The surface this binder covers on YqfC, a putative sporulation protein from Bacillota, is made mostly of beta strands and their neighboring loops, with a mix of hydrophobic, polar and charged side chains. The binder is a helical miniprotein of 86 residues.

Target sequence: MRIKKQKQQLLTERNTLGSSLLGQESHLELCSNRELLVDGCKGIVEYNDTLIRLHIPEGQLKVSGRELQIACMSEDSLIVRGFLSGLEYCN

Starting binder: SEEELRERFLKILRELAEEGEYFRAVNLAALAFMGARYLGLKELARALKEFGYELREKYGISPEEVSRSPPPASEQAEFFRIFEEQ

Folding the sequences together gives this model.
Amino acid sequence: MRIKKQKQQLLTERNTLGSSLLGQESHLELCSNRELLVDGCKGIVEYNDTLIRLHIPEGQLKVSGRELQIACMSEDSLIVRGFLSGLEYCN
Amino acid sequence: SEEELRERFLKILRELAEEGEYFRAVNLAALAFMGARYLGLKELARALKEFGYELREKYGISPEEVSRSPPPASEQAEFFRIFEEQ
């Protein structure tokens, strides 16, 4: 398990590092239907416990679910936890 | 107004810090910062960021510790709704 996660982490970092660091793309990591890491988030547009709308370089990301909560990691990254039911890019 | 939002947010955050709810206060400050940044409220965003950083430095709180202790979803939603209430 640790080796598989480490491999996937390395591939993800290689594919998005330059774009995310320059604020040109967001990067999403979904763990089950319980946790979504968002890197490259520019702000929170709308928040309640069934809907979170984030501002990202690609436009807006709509996260649907229930009991949604946010844990902020830095200025540009956050984790959405809860029972996730949908992700939708809105442009 | 932006100054009214600042007073409301900081009052709540300071009360949490006085009660020893440091993780809640830091997380909620970051939450409001993300909202303020989206709305272009630069002075409010700066104040919220400074509050969070000062509290983390004062009590030696890491981002990982904050991420493991987020406030309940209902508290976060109520706190964020302050942007909509005037």

All structures and effects here are computed rather than measured, by comparing how a structure prediction model rates each interface. Each variant is made from the template, the best binder so far, and judged against it.

## Variant 1

Q: Binder G35, in helix 2, only grazes target I44. What does G35→Q do?

A: It is predicted to be very harmful. Glutamine merely brushes target I44 and V45, while binder M34 loses its backbone hydrogen bond to target I44. A side chain here probably keeps the helix from lying close to the strand.

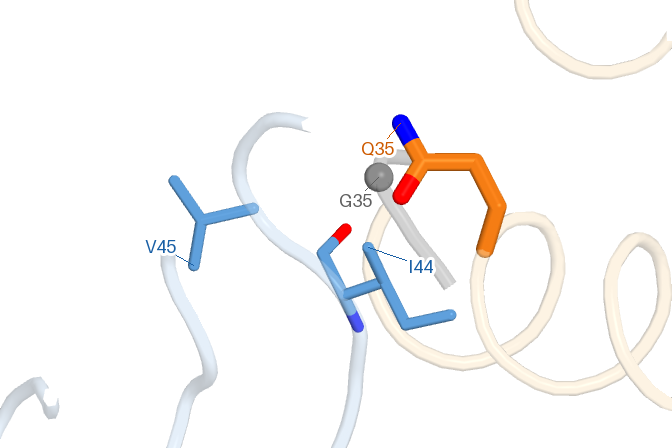
G35→Q beside target I44 and V45, with the old side chain gray, the new one orange and target residues blue. The close-ups each come from a single predicted structure, whose polar contacts are dashed; the text counts only contacts that most of the models share.

## Variant 2

Q: Binder F80, in helix 5, rests on target I44, E46 and Y47. How does F80→E fare?

A: The variant is a far poorer predicted binder. It cannot be placed reliably on the target, plausibly because a charge replaces a ring covering a largely hydrophobic patch.

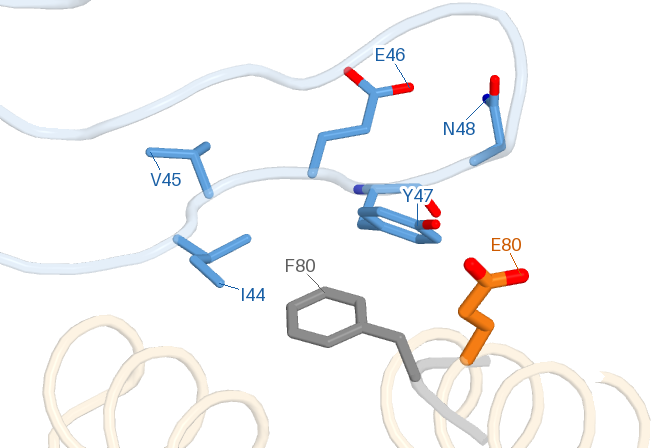
F80→E, laid onto the template's pose, near target I44, E46 and Y47.

## Variant 3

Q: Binder Q76, in helix 5, touches target Q69 and hydrogen-bonds to target Y47 and the I70 backbone. What follows from Q76→T?

A: This edit is expected to reduce affinity sharply. Threonine still touches target Y47 but makes neither bond, probably because it is too short.

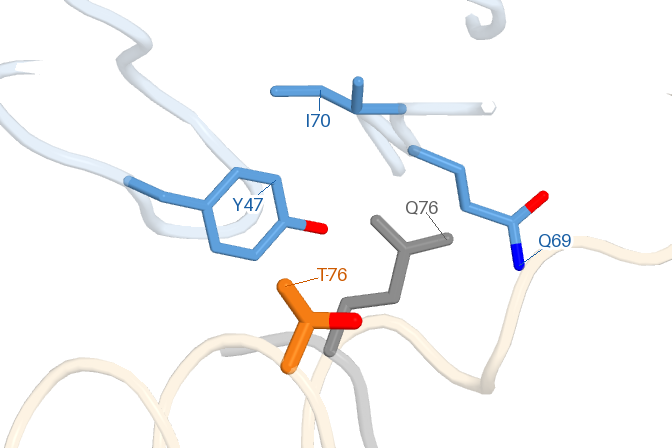
Q76→T with target Y47, Q69 and I70.

## Variant 4

Q: Binder M34, in helix 2, lies against target G43, I44, E75 and D76. What is the effect of M34→F?

A: It is predicted to boost binding and joins the template. Phenylalanine keeps those contacts and the backbone bond to target I44, and adds target C41, C72 and L78. The broad ring seems to fill this hydrophobic site more completely.

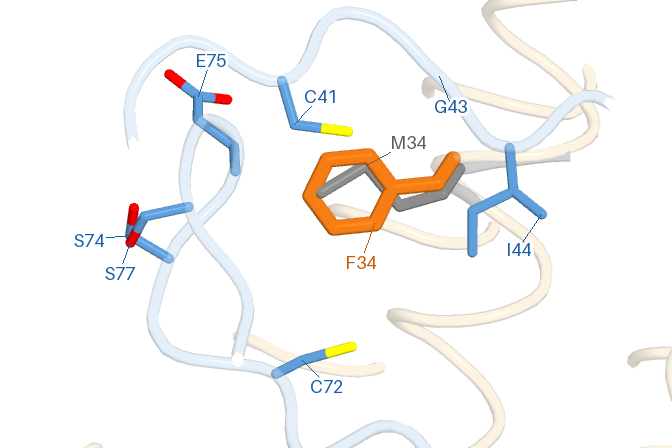
M34→F among target C41, G43, I44, C72 and E75.

## Variant 5

Q: Binder P71, in a loop, grazes target Q69, while binder Q76 bonds to target Y47 and I70. What do P71→D and Q76→M do together?

A: The calculation strongly disfavors them. Aspartate hardly engages the target, and methionine touches target Y47 without either hydrogen bond. Losing those bonds is the likely cost, as with threonine, though neither edit is tested alone.

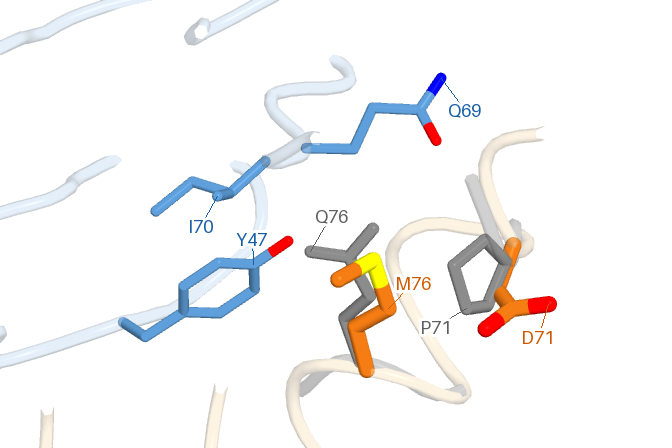
Q76→M and P71→D near target Y47, Q69 and I70.

## Variant 6

Q: Binder Y38, in helix 2, covers target G43, I44, V45 and H55. Binder S67, in helix 4, touches target M73 and bonds through its backbone to target R81. How do Y38→I and S67→Y fare?

A: They are predicted to diminish binding greatly. The new tyrosine adds packing against target I79 and R81 and a hydrogen bond to target E35, but isoleucine loses target I44 and V45. Either the uncovered strand or bulk at binder position 67 could be responsible.

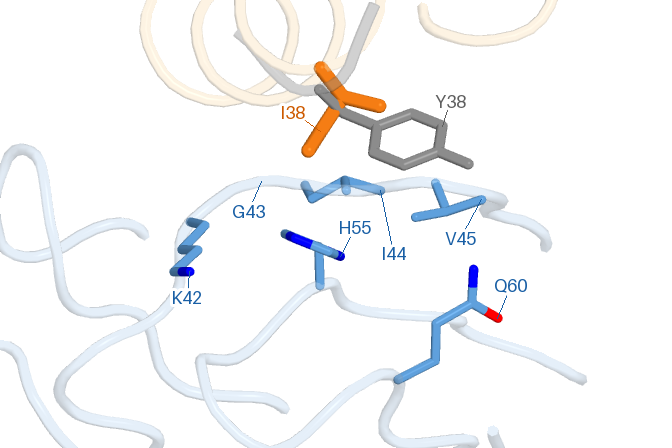
Y38→I with target G43, I44, V45 and H55.

## Variant 7

Q: Binder F34 reaches from target C41 and I44 across to C72 and L78, and binder F80 covers target I44, E46 and Y47. What happens with F34→L and F80→L?

A: The result is a poorer predicted binder. Binder L34 keeps only target C41, G43 and I44, and binder L80 loses target E46. Hydrophobic character alone seems insufficient at one or both positions.

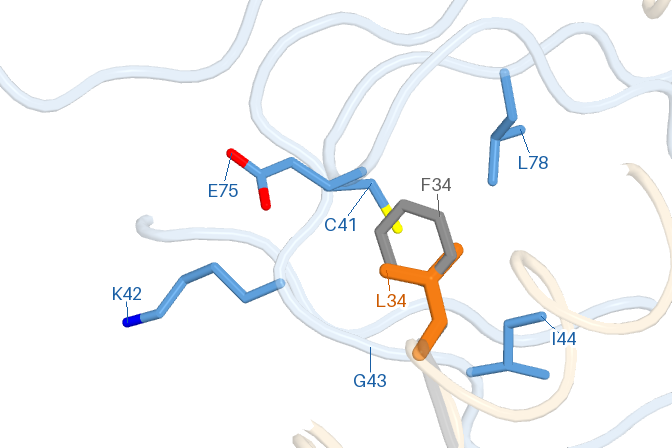
F34→L, with the old binder laid onto the new pose, near target C41, G43, I44 and L78.

## Variant 8

Q: Binder N27, in helix 2, hydrogen-bonds to the backbone of target C72. Binder A73, in helix 5, skims the surface around target Q69. What comes of N27→H with A73→G?

A: A large loss of affinity is expected. No dependable pose emerges, so contacts cannot explain it. Histidine may fit badly, or glycine may loosen its helix.

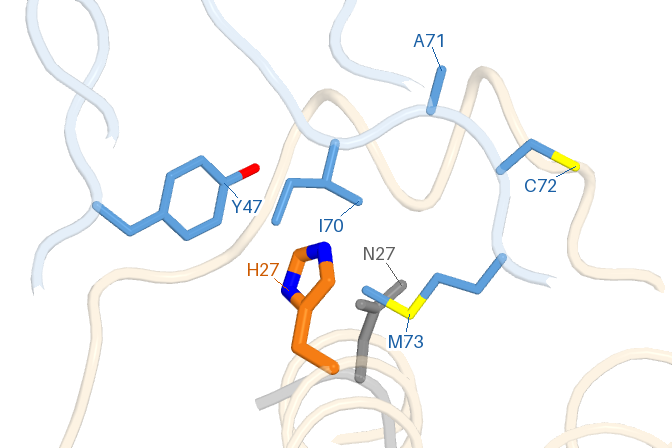
N27→H near target I70, A71, C72 and M73.

## Variant 9

Q: Binder A30, in helix 2, touches target C72, and binder S67 meets target M73 and R81. How does the calculation treat A30→M with S67→A?

A: It favors the pair, and both enter the template. Methionine still touches target C72, while alanine keeps the backbone bond to target R81 and lets go of target M73. These contacts do not explain the gain or show which edit supplies it.

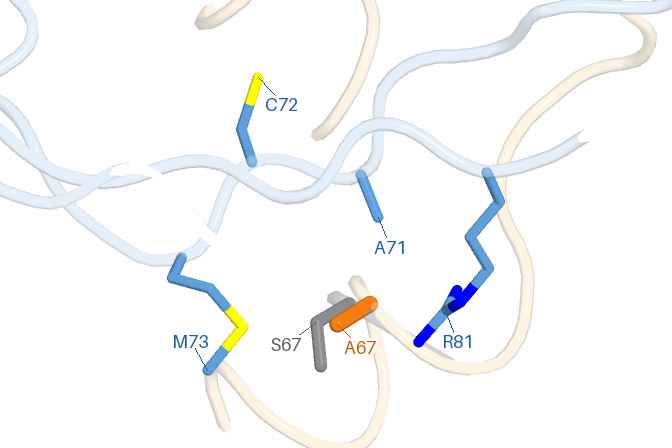
S67→A near target M73 and R81.

## Variant 10

Q: Binder Y38 covers target G43 through V45 and H55, binder P63 in helix 4 grazes target C72 and M73, and binder A77 in helix 5 touches target Y47. What do Y38→E, P63→E and A77→I do?

A: Together they are expected to enhance affinity, and all are carried forward. Binder E38 keeps the tyrosine's contacts and adds a hydrogen bond to target H55. Binder E63 settles against target M73, and binder I77 extends to target N48 and D49. Any of these could contribute.

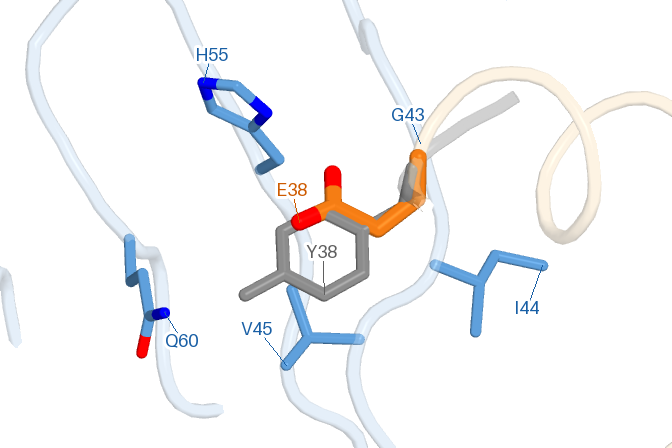
Y38→E with target G43, I44, V45 and H55.

## Variant 11

Q: Binder N27 bonds to the target's C72 backbone, and binder K49, in helix 3, forms a salt bridge with target E75. What is the effect of N27→F plus K49→R?

A: They are predicted to be harmless but no help, so the template stands. Arginine preserves the salt bridge. Phenylalanine gives up the hydrogen bond to lie against target I70, A71 and M73, apparently an even trade.

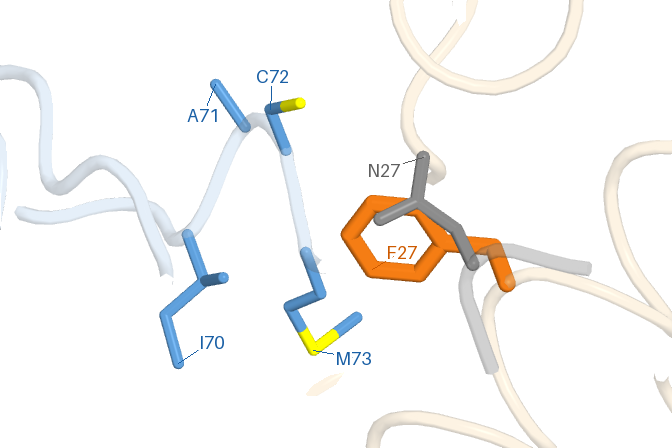
N27→F with target I70, A71, C72 and M73.

## Variant 12

Q: Binder G35 grazes target I44, binder E38 spans target G43 through V45 and H55, and binder F80 covers target I44 and Y47. How do G35→D, E38→N and F80→Y fare?

A: This set is heavily disfavored by the calculation. Asparagine still bonds to target H55 but loses target I44 and V45. Tyrosine bonds to the target's V45 backbone but leaves I44. Aspartate gains nothing, and the backbone bond from binder F34 to target I44 disappears. That echoes G35→Q and makes the glycine edit a suspect, though not an isolated cause.

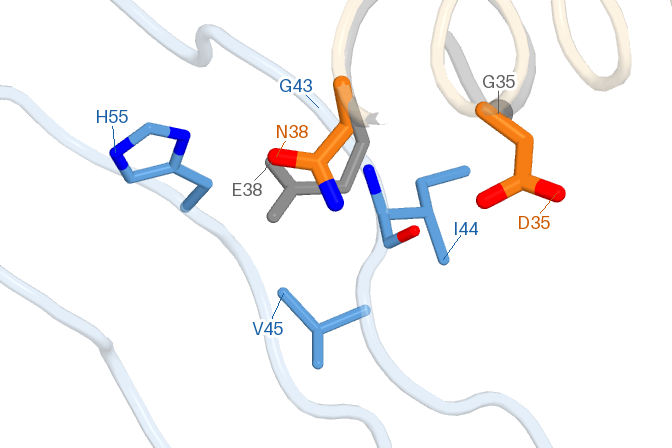
E38→N and G35→D beside target G43, I44, V45 and H55.

## Variant 13

Q: Binder N27 still bonds to the target's C72 backbone. What does N27→F do alone?

A: Predicted binding is essentially unchanged, and the edit is not kept. The ring again meets target I70, A71 and M73, while binder F34 loses target C72. The new packing seems to just offset what is lost.

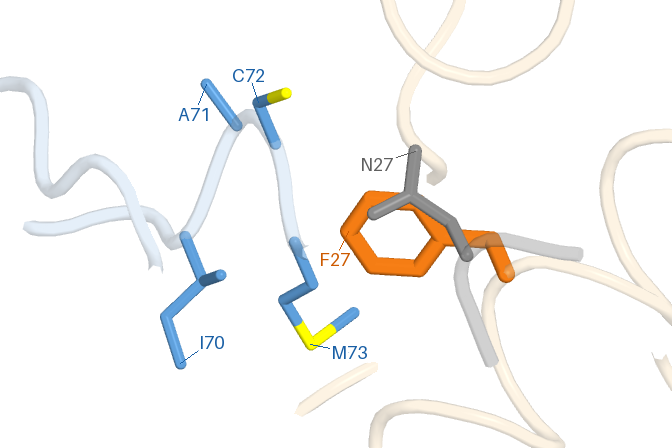
N27→F beside target I70, A71, C72 and M73.

## Variant 14

Q: Binder P70, in a loop, rests on target Q69 and A71. What follows from P70→A?

A: The calculation is indifferent, and proline stays. Alanine touches the same residues, suggesting that the proline ring is dispensable.

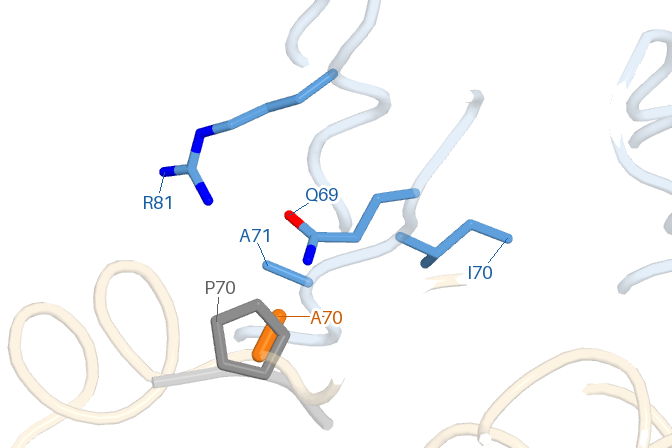
P70→A near target Q69 and A71.

## Variant 15

Q: In helix 2, binder M30 touches target C72 and E75, binder L31 meets target I44, Y47, I70 and C72, and binder F34 fills the adjoining site. What do M30→S, L31→I and F34→T do?

A: They are predicted to diminish binding. Serine retains only target C72, isoleucine only target I70, and threonine only target G43 and I44, including the backbone bond. Thinner hydrophobic packing is the likely reason, with each edit's share unknown.

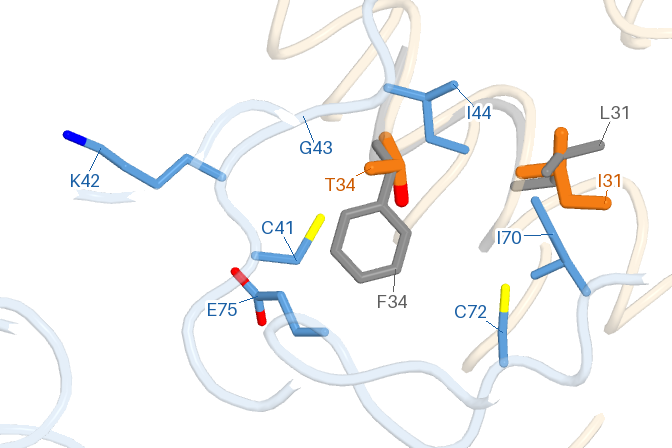
F34→T and L31→I among target G43, I44, I70 and C72.

## Variant 16

Q: Binder N27 bonds to target C72, binder L31 sits among target I44, Y47, I70 and C72, and binder Q76 bonds to target Y47 and I70. What comes of N27→F, L31→H and Q76→A?

A: The combination is predicted to be very harmful. Phenylalanine touches only target A71, histidine bonds to the target's I70 backbone but loses I44, and alanine makes neither of glutamine's bonds. Since N27→F alone is neutral, the other edits are the likelier causes.

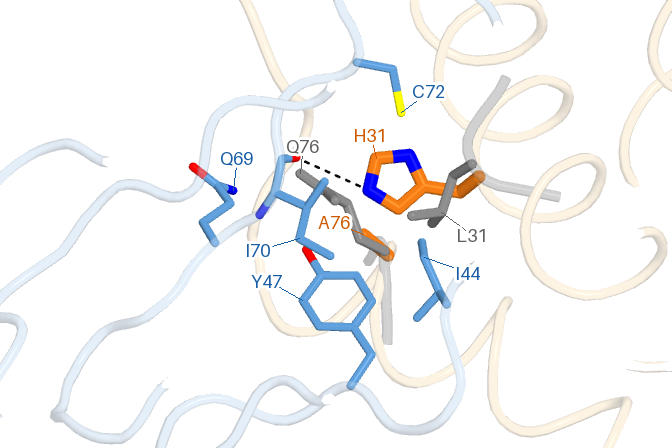
L31→H and Q76→A with target I44, Y47, I70 and C72.

## Variant 17

Q: Binder F33, in helix 2, leans on target E75, while binder Y59, in helix 3, has no lasting target contact. How do F33→Y and Y59→E fare?

A: Expected affinity stays about level, and neither is adopted. The new tyrosine adds a hydrogen bond to the target's E75 backbone, and the glutamate remains unengaged. Binder R56 loses its bond to the target's M73 backbone, which may cancel any gain.

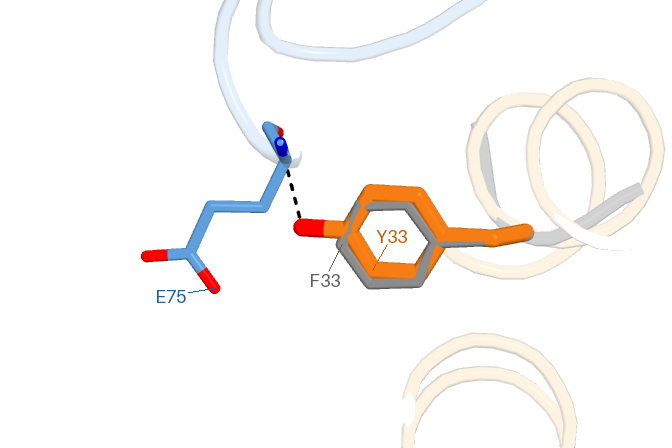
F33→Y beside target E75.

## Variant 18

Q: Binder K49 pairs with target E75, and binder S69, in a loop, makes no consistent target contact. What do K49→R and S69→N do?

A: The pair is predicted to be harmless, with no gain to carry forward. Arginine keeps the salt bridge and asparagine finds no partner, so either positive side chain appears to serve at binder position 49.

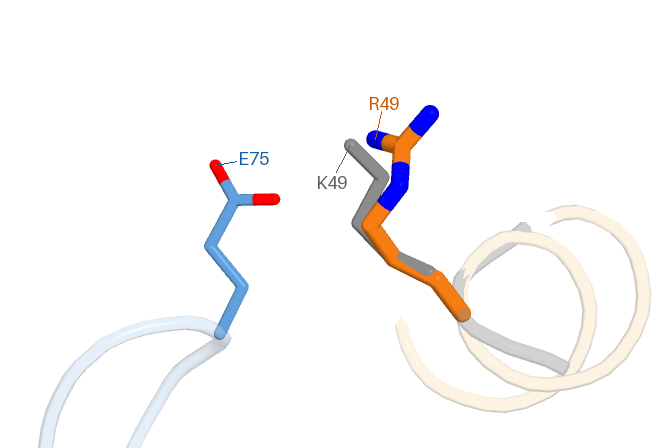
K49→R beside target E75.

## What the target wants

The best design is variant 10, which carries A30→M, M34→F, Y38→E, P63→E, S67→A and A77→I. It is a far better predicted binder than the start, and its interface is modelled with confidence.

Final binder: SEEELRERFLKILRELAEEGEYFRAVNLAMLAFFGARELGLKELARALKEFGYELREKYGISEEEVARSPPPASEQIEFFRIFEEQ

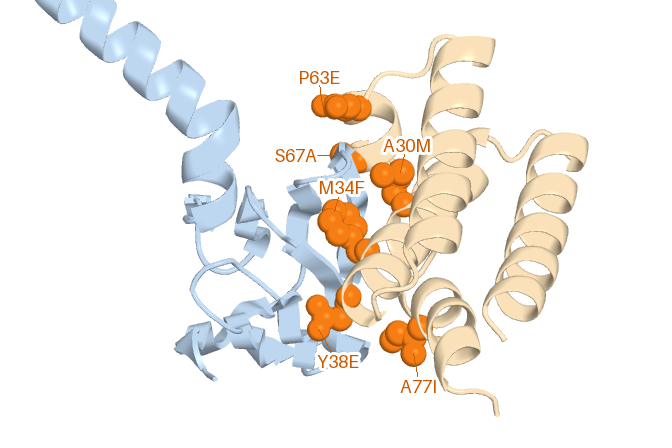
The final complex, with the target pale blue, the binder pale orange and side chains that differ from the start as orange spheres.

The predictions favor a hydrophobic center over target I44, Y47, I70, C72 and L78, supplied by binder L31, F34 and F80. Phenylalanine at 34 is the only individually demonstrated gain in the calculation. Beside it they favor glycine at 35, which seems to permit the backbone bond to target I44. They also favor glutamine at 76, which bonds to both target Y47 and the I70 backbone.

Around this center, the favored binder has E38 against target H55 and a positive residue at 49 facing target E75. Binder M30, E38, E63, A67 and I77 are supported only as parts of combined edits. Phenylalanine at binder position 27, tyrosine at 33 and alanine at 70 appear tolerated, so extra contacts do not always raise predicted affinity.

The predictions argue against giving the binder a larger residue at 35, a negative charge at 80, smaller side chains across the hydrophobic center, or a residue at 76 that cannot make glutamine's hydrogen bonds.